# Side-chain changes in a nanobody designed against a WXG100 protein

The target was a WXG100 family type VII secretion protein from *Sphaerisporangium*, possibly a single domain of it. The site was a largely helical surface mixing charged, polar and hydrophobic side chains, and the binder was a 116-residue nanobody. All structures and binding outcomes described here were computed, and none was measured.

Target sequence: MVTDVVPDYLRRRAEDLHVQGEAVRRALSAAQSALDALGRFWGTDEYGHAFYDGAGGRKGYGTALPELVDHCGTVAGVFGAVGDKLAQAGANVTAAEWVSVAAMVKAVDETSMSVPTTKAERR

Starting nanobody: EVQLVESGGGLVQAGGSLGLSCSASGLTSRIYIMGWYRQAPGKQREFVARIIAKTLTEYADTVKGRFTISRDNAKNTVYLQMNSLKPEDTAVYYCSSRDSFGRDYWGQGTLVTVSS

A model of the two together, with the target as the first chain:
Amino acid sequence: MVTDVVPDYLRRRAEDLHVQGEAVRRALSAAQSALDALGRFWGTDEYGHAFYDGAGGRKGYGTALPELVDHCGTVAGVFGAVGDKLAQAGANVTAAEWVSVAAMVKAVDETSMSVPTTKAERR
Amino acid sequence: EVQLVESGGGLVQAGGSLGLSCSASGLTSRIYIMGWYRQAPGKQREFVARIIAKTLTEYADTVKGRFTISRDNAKNTVYLQMNSLKPEDTAVYYCSSRDSFGRDYWGQGTLVTVSS
Repeated sequence: MVTDVVPDYLRRRAEDLHVQGEAVRRALSAAQSALDALGRFWGTDEYGHAFYDGAGGRKGYGTALPELVDHCGTVAGVFGAVGDKLAQAGANVTAAEWVSVAAMVKAVDETSMSVPTTKAERR
Repeated sequence: EVQLVESGGGLVQAGGSLGLSCSASGLTSRIYIMGWYRQAPGKQREFVARIIAKTLTEYADTVKGRFTISRDNAKNTVYLQMNSLKPEDTAVYYCSSRDSFGRDYWGQGTLVTVSS
């Protein structure tokens, strides 16, 4: 019975990825909280407007910050999505093992089998 | 003129659910943060939940697992799904937003009453 080698490894890696994705989200939240505490630190004069709005074809802080948050959030989401796929793969292996065990028990009960007919789905 | 209009407030029994929405109009720039605060009678306004940029969500500890914030960027609308409501959730709920220029806006509030 393969109870813990492959499915357990996949489950642990899935948890690792979810932990990393949440760590990124927490770091972004902490950074935003720190920025909230600073308020409108760029001020309201001409230089502050240029910093926030951008100047000379350069992207301003007001555009760059949301884009950075979104890019980092996408990375966290990818970690979560890969984690979900690993967890599903582990569950699929476990389900295939139980289907195989059930099929062997049924085959032994009904007839003598010379060749196994039940196997895990190939990927 | 920028206006935030809350809707969905009302009376609900403890353990029940209620959904709030907030639509932003009159915007001259993209909305960066949308969120919800609440103020119970005789208490200070407190943070409930917010969504930063497209997907980064934050919740007050008192509502985690019961409340869910989401937004529809095309409609500039934020939603708060409130489940497993308790009498202590009774408050006026205020929508807030921050645009890409760092300006903050507030709605007028919608009353949520949770009866025991």

Residues are numbered sequentially along each chain, without an antibody numbering scheme. Initially, the nanobody's CDR1 loop met target Gln32, Leu65 and Pro66; CDR2 spanned Arg25 to Gln32, Val69 and Asp70; and CDR3 met Tyr52 and Asp53. Binder Arg50 and Arg98 formed salt bridges with target Asp36. Each variant was made from, and compared with, the best design so far, called the incumbent. Changes always refer to the binder.

## 1. Positions 31, 56 and 99

The variant carrying Ile31→Phe, Leu56→Phe and Asp99→Phe had much lower predicted affinity than the starting design. Leu56 in CDR2 had rested against target Arg25, Leu28 and Val69, whereas Ile31 in CDR1 had no stable contact and Asp99 in CDR3 only grazed Tyr52. No reliable binding mode emerged, so the loss could not be traced to any one ring.

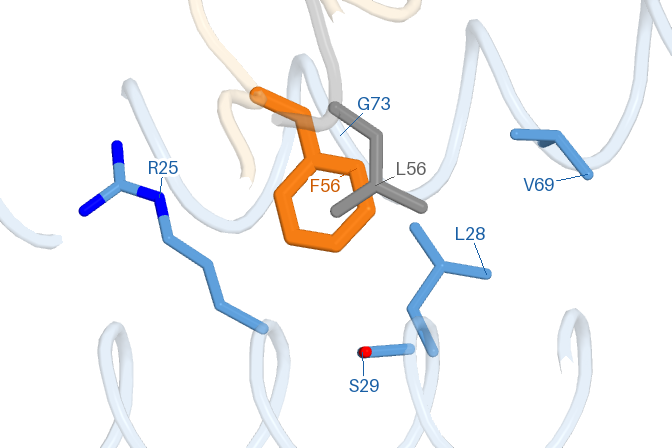
Leu56→Phe beside target Arg25, Leu28 and Val69, with the old side chain gray, the new one orange and target residues blue. In every panel, a dashed line is a polar contact in that particular model; the discussion ignores those that don't recur across predictions.

## 2. Positions 32, 56 and 101

Judged against the incumbent, Tyr32→Lys, Leu56→Ile and Phe101→Asn greatly diminished predicted binding. Binder Tyr32 had hydrogen-bonded to target Gln32 and lain against Leu65 and Pro66, while Phe101 in CDR3 had covered Tyr52 and Asp53. The variant could not be placed with confidence. Losing both aromatic surfaces may have been costly, although the altered branching at 56 could also have contributed.

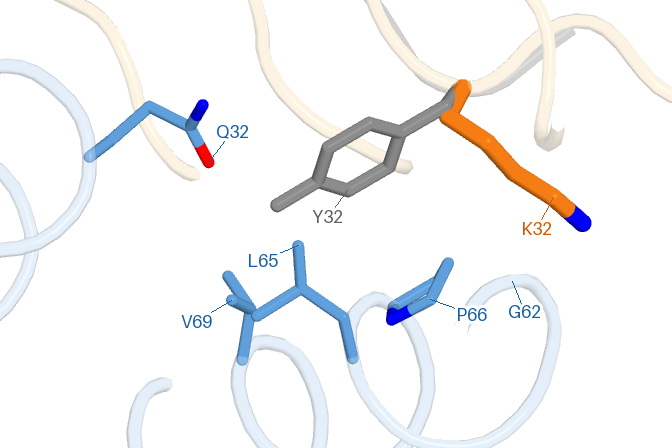
Tyr32→Lys overlaid on the earlier pose, near target Gln32, Leu65 and Pro66.

## 3. Positions 58 and 99

Glu58→Met with Asp99→Phe was expected to lower affinity sharply. Methionine could not reproduce the hydrogen bond from Glu58 in CDR2 to target Ser29. Without a dependable pose, however, it remained unclear whether this mattered more than replacing the peripheral charge at 99.

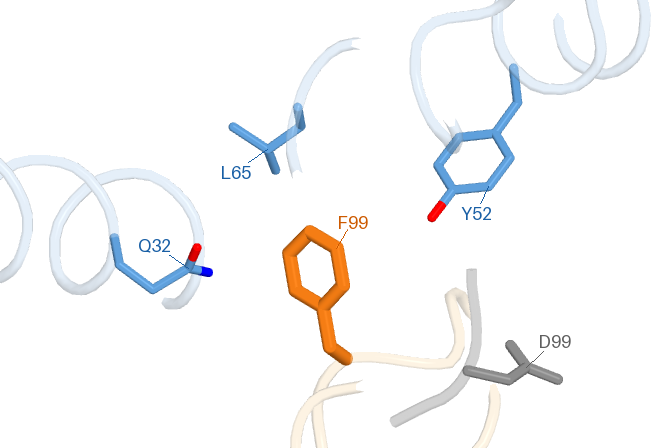
Asp99→Phe overlaid on the earlier pose, with target Gln32, Tyr52 and Leu65.

## 4. Positions 55 and 99

Predicted affinity was far lower for the variant with Thr55→Ser and Asp99→Phe. Thr55 in CDR2 had only brushed target Arg25, and Asp99 was similarly marginal. The new binding mode was uncertain, and such faint contacts did not explain the loss.

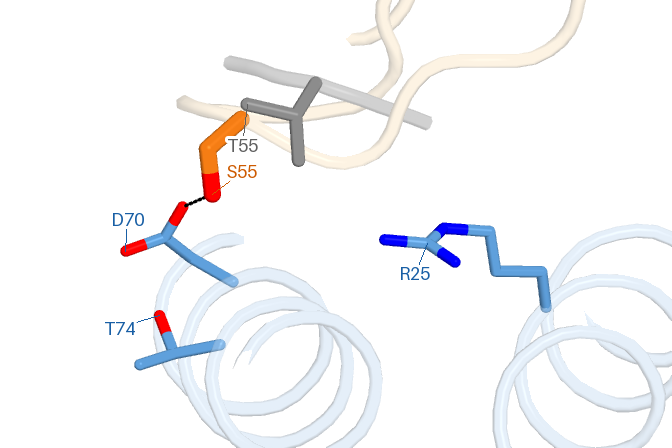
Thr55→Ser with target Arg25, Asp70 and Thr74.

## 5. Positions 31 and 56

Relative to the incumbent, Ile31→Phe and Leu56→Phe conferred much weaker modelled binding. Again no credible complex formed, leaving it unknown how a ring would replace the leucine against target Leu28 and Val69. Asp99 was retained here, so its loss was not needed to account for variant 1.

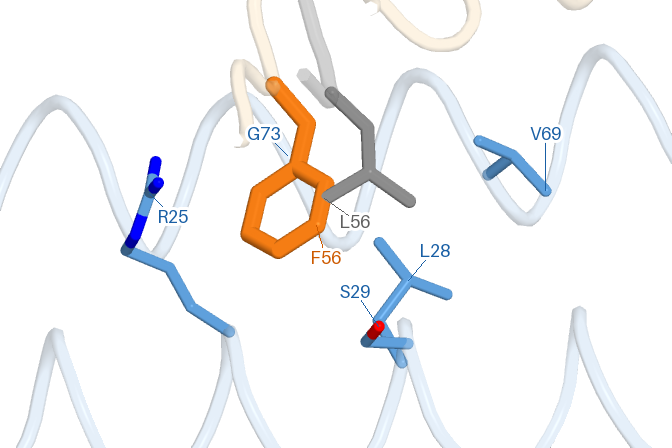
Leu56→Phe among target Arg25, Leu28, Ser29, Val69 and Gly73.

## 6. Positions 32, 56 and 58

Tyr32→Asn, Leu56→Phe and Glu58→Met were expected to raise affinity, and this variant became the incumbent. The nanobody shifted on the target. Asn32 gave up the tyrosine's contacts with Gln32 and Leu65, stayed against Pro66, and hydrogen-bonded to Thr63 and the Gly62 backbone. Phe56 kept the leucine's partners, reached Gly73 and made a backbone hydrogen bond to Asp70. Met58 exchanged a hydrogen bond to Ser29 for packing along Ser29 and Gln32.

Elsewhere, binder Arg30 gained a salt bridge to Glu67 and Ile52 settled against Pro66 and Val69, while Arg98 lost Asp36. Phe56 and Met58 had each appeared in much poorer variants, so they may have needed each other or the shifted pose. No single change could be credited.

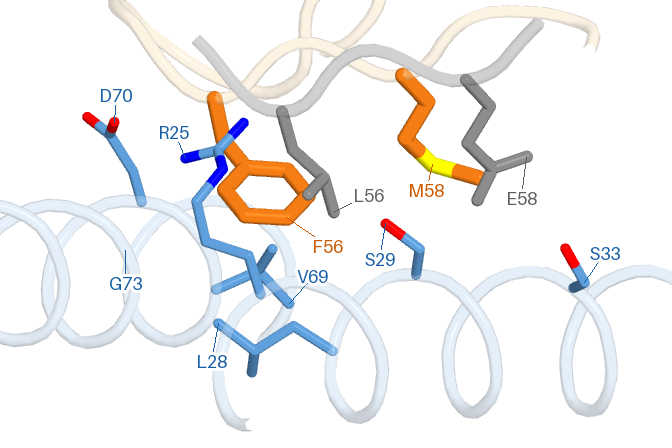
Leu56→Phe and Glu58→Met with target Arg25, Leu28, Ser29, Val69, Asp70 and Gly73.

## 7. Positions 55 and 99

In this new background, the variant with Thr55→Ser and Asp99→Phe had higher predicted affinity, and both changes were carried forward. Ser55 preserved the backbone and side-chain hydrogen bonds that threonine now made to target Asp70, and Phe99 still only skimmed Tyr52.

The differences lay elsewhere. Binder Arg98 left the like-charged target Arg40, regained Asp36 and leaned on Tyr52, and Ile33 met Pro66. Binder Gly102 and Asp104 lost their bonds to Arg40. The benefit therefore seemed indirect, perhaps through rearrangement of CDR3. The same pair had been strongly unfavorable in variant 4, showing its dependence on context.

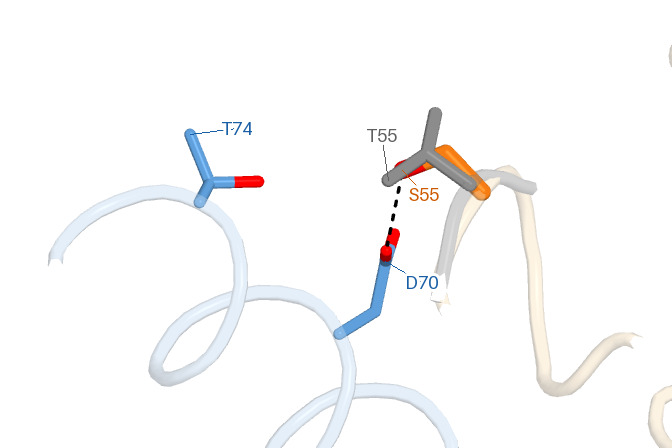
Thr55→Ser beside target Asp70 and Thr74.

## 8. Positions 53 and 99

Against the new incumbent, Ala53→Gly and Phe99→Asp markedly reduced predicted binding. The Ala53 methyl group in CDR2 had fitted against target Pro66 and Asp70, which glycine scarcely reached. Asp99 remained peripheral, but the Arg98–Asp36 salt bridge disappeared, as did the Asn32–Thr63 hydrogen bond and the Ile33–Pro66 contact. This was consistent with residue 99 influencing its neighbor Arg98, though glycine confounded the comparison.

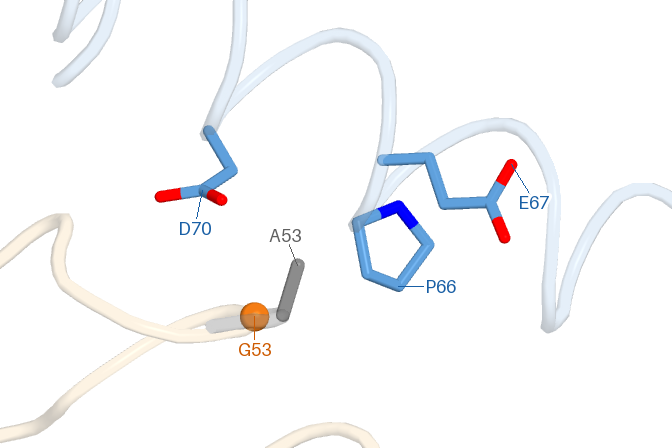
Ala53→Gly beside target Pro66, Glu67 and Asp70.

## 9. Positions 31 and 100

Ile31→Phe with Ser100→Lys was expected to leave affinity about the same, and the incumbent was retained. Neither residue at 31 engaged the target steadily. Lys100 in CDR3, like serine, stayed at the fringe of target Asp53 and formed no salt bridge despite its complementary charge. The Arg30–Glu67 bridge was lost, suggesting that it was dispensable.

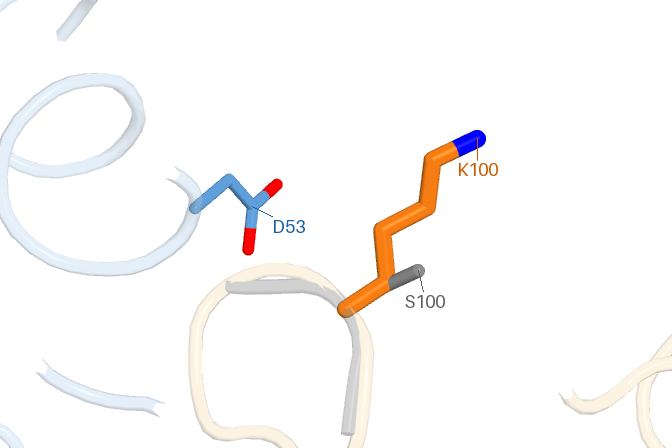
Ser100→Lys near target Asp53.

## 10. Positions 58 and 100

The variant with Met58→Glu and Ser100→Phe had far lower predicted affinity. It returned a charge to the place where methionine had lain along target Ser29 and Gln32, and added a bulky ring near Asp53. Either might have disturbed the fit, but no trustworthy pose was available to distinguish them.

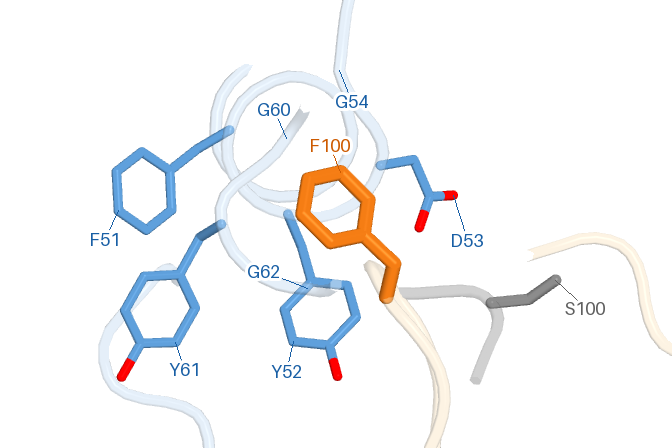
Ser100→Phe overlaid on the earlier pose, near target Phe51, Tyr52, Asp53 and Tyr61.

## 11. Positions 56 and 58

Compared with the incumbent, the reversions Phe56→Leu and Met58→Glu greatly weakened modelled binding and left the complex poorly defined. Phe56 and Met58 had together covered a strip from target Gly73 and Val69 across to Ser29 and Gln32. Although leucine and glutamate had been accommodated in the starting design, the shifted interface apparently relied on at least one of their replacements.

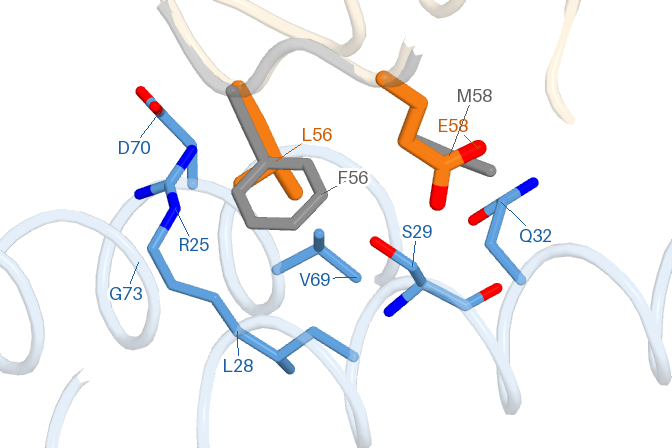
Phe56→Leu and Met58→Glu overlaid on the earlier pose, with target Leu28, Ser29, Gln32, Val69 and Gly73.

## 12. Positions 52 and 58

Ile52→Lys with Met58→Thr was expected to lower affinity substantially. Ile52 in CDR2 had nestled among target Gln32, Pro66 and Val69, a setting with no acidic partner for lysine. Threonine also lacked methionine's reach along Ser29 and Gln32. Both explanations remained tentative because the variant found no well-defined position.

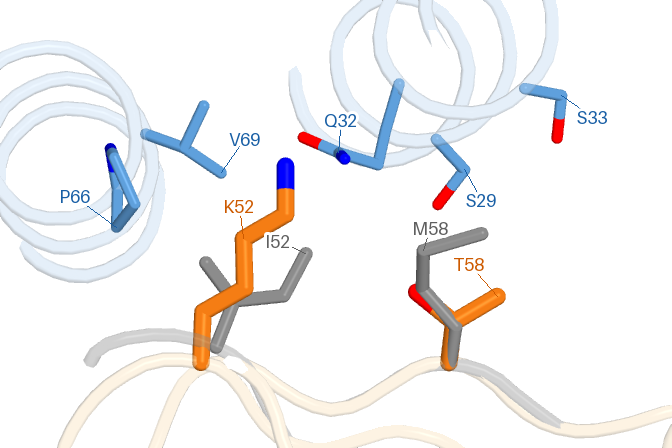
Ile52→Lys and Met58→Thr overlaid on the earlier pose, with target Ser29, Gln32, Pro66 and Val69.

## 13. Positions 31, 53 and 103

Predicted affinity was lower for the variant with Ile31→Phe, Ala53→Gly and Arg103→Glu. Two changes looked locally attractive: Glu103 in CDR3 turned a like-charge encounter with target Arg40 into a salt bridge, and Phe31 now lay against Pro66, Glu67 and Asp70. However, Gly53 largely withdrew from Pro66 and Asp70, binder Asn32 lost its hydrogen bonds to Gly62 and Thr63, and Arg30 lost Glu67. These losses seemingly outweighed the gains.

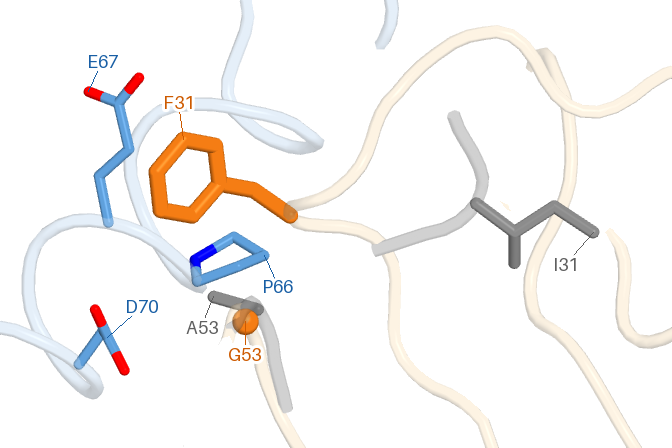
Ala53→Gly and Ile31→Phe with target Pro66, Glu67 and Asp70.

## 14. Positions 99, 100 and 102

Judged against the incumbent, the CDR3 changes Phe99→Tyr, Ser100→Ala and Gly102→Ser diminished predicted binding. Residues 99 and 100 remained marginal. Ser102 pressed against target Arg40, Trp42 and Tyr52, which glycine had only approached, and made a backbone hydrogen bond to Tyr52. Yet Arg98 lost its packing with Tyr52, possibly displaced by the serine, and the Asn32–Thr63 and Arg30–Glu67 interactions also disappeared.

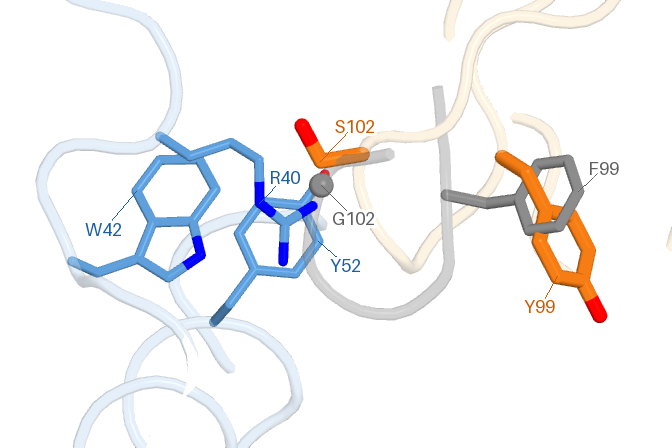
Gly102→Ser and Phe99→Tyr with target Arg40, Trp42 and Tyr52.

## 15. Positions 33, 98 and 101

Ile33→Thr, Arg98→Tyr and Phe101→Ile were expected to lower affinity greatly. Thr33 in CDR1 retained little contact with target Pro66. Tyr98 lacked the charge to pair with Asp36 and found no stable partner. Phe101 had rested against His49 and Asp53, with backbone hydrogen bonds to Trp42 and Asp53, whereas isoleucine merely brushed Tyr52. All three positions lost contact, so the cost could not be apportioned.

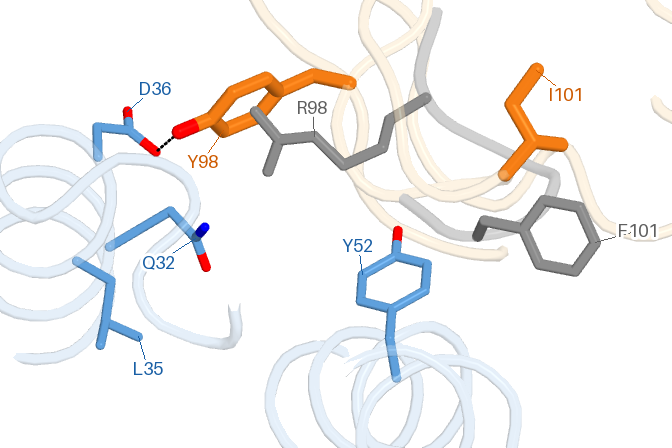
Phe101→Ile and Arg98→Tyr, with the old binder overlaid on the new pose, near target Leu35, Asp36 and Tyr52.

## 16. Positions 56 and 101

The variant with Phe56→Trp and Phe101→Gln had much lower predicted affinity and no reliable binding mode. Tryptophan may have been too large for the space between target Leu28, Val69 and Gly73, while glutamine removed the aromatic surface that had met His49 and Asp53.

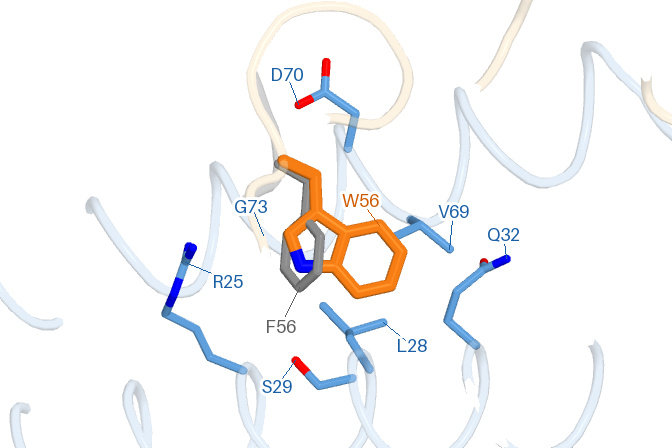
Phe56→Trp overlaid on the earlier pose, among target Arg25, Leu28, Val69, Asp70 and Gly73.

## The resulting design and the target's preferences

Variant 7 was the best overall, carrying Tyr32→Asn, Thr55→Ser, Leu56→Phe, Glu58→Met and Asp99→Phe. Its predicted binding was far better than that of the starting design, although its modelled interface was only moderately certain.

Final nanobody: EVQLVESGGGLVQAGGSLGLSCSASGLTSRINIMGWYRQAPGKQREFVARIIAKSFTMYADTVKGRFTISRDNAKNTVYLQMNSLKPEDTAVYYCSSRFSFGRDYWGQGTLVTVSS

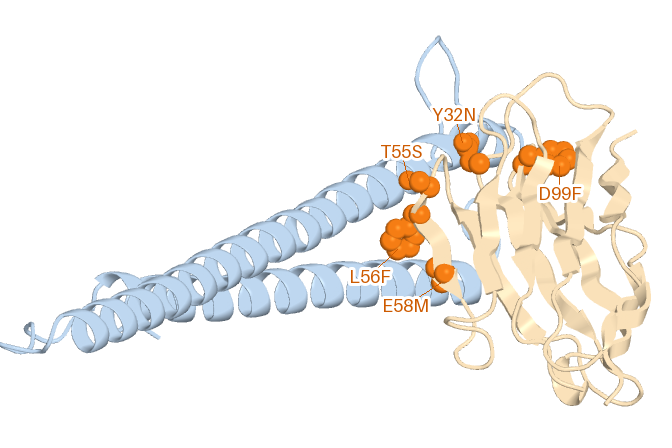
The final complex, with the target pale blue, the binder pale orange and side chains differing from the start shown as orange spheres.

The predictions favored a largely nonpolar CDR2 surface: Ile52 and Ala53 against target Pro66 and its surroundings, Phe56 between Leu28, Val69 and Gly73, and Met58 along Ser29 and Gln32. Around it, they favored small polar side chains, with Asn32 bonding to target Gly62 and Thr63 and Ser55 to Asp70. Binder Arg50 and Arg98 supplied positive charge to Asp36, and Phe101 offered a ring to His49 and Asp53. Phe99 appeared useful only indirectly, and only in the shifted pose.

Because changes were always combined, these preferences describe a set of residues working together. Within that set, the predictions argued against charge at 52 or 58, glycine at 53, a smaller or larger side chain at 56, and removal of Arg98 or Phe101. New contacts with target Arg40 brought no net predicted gain when the hydrogen bonding of binder Asn32 was eroded along with them.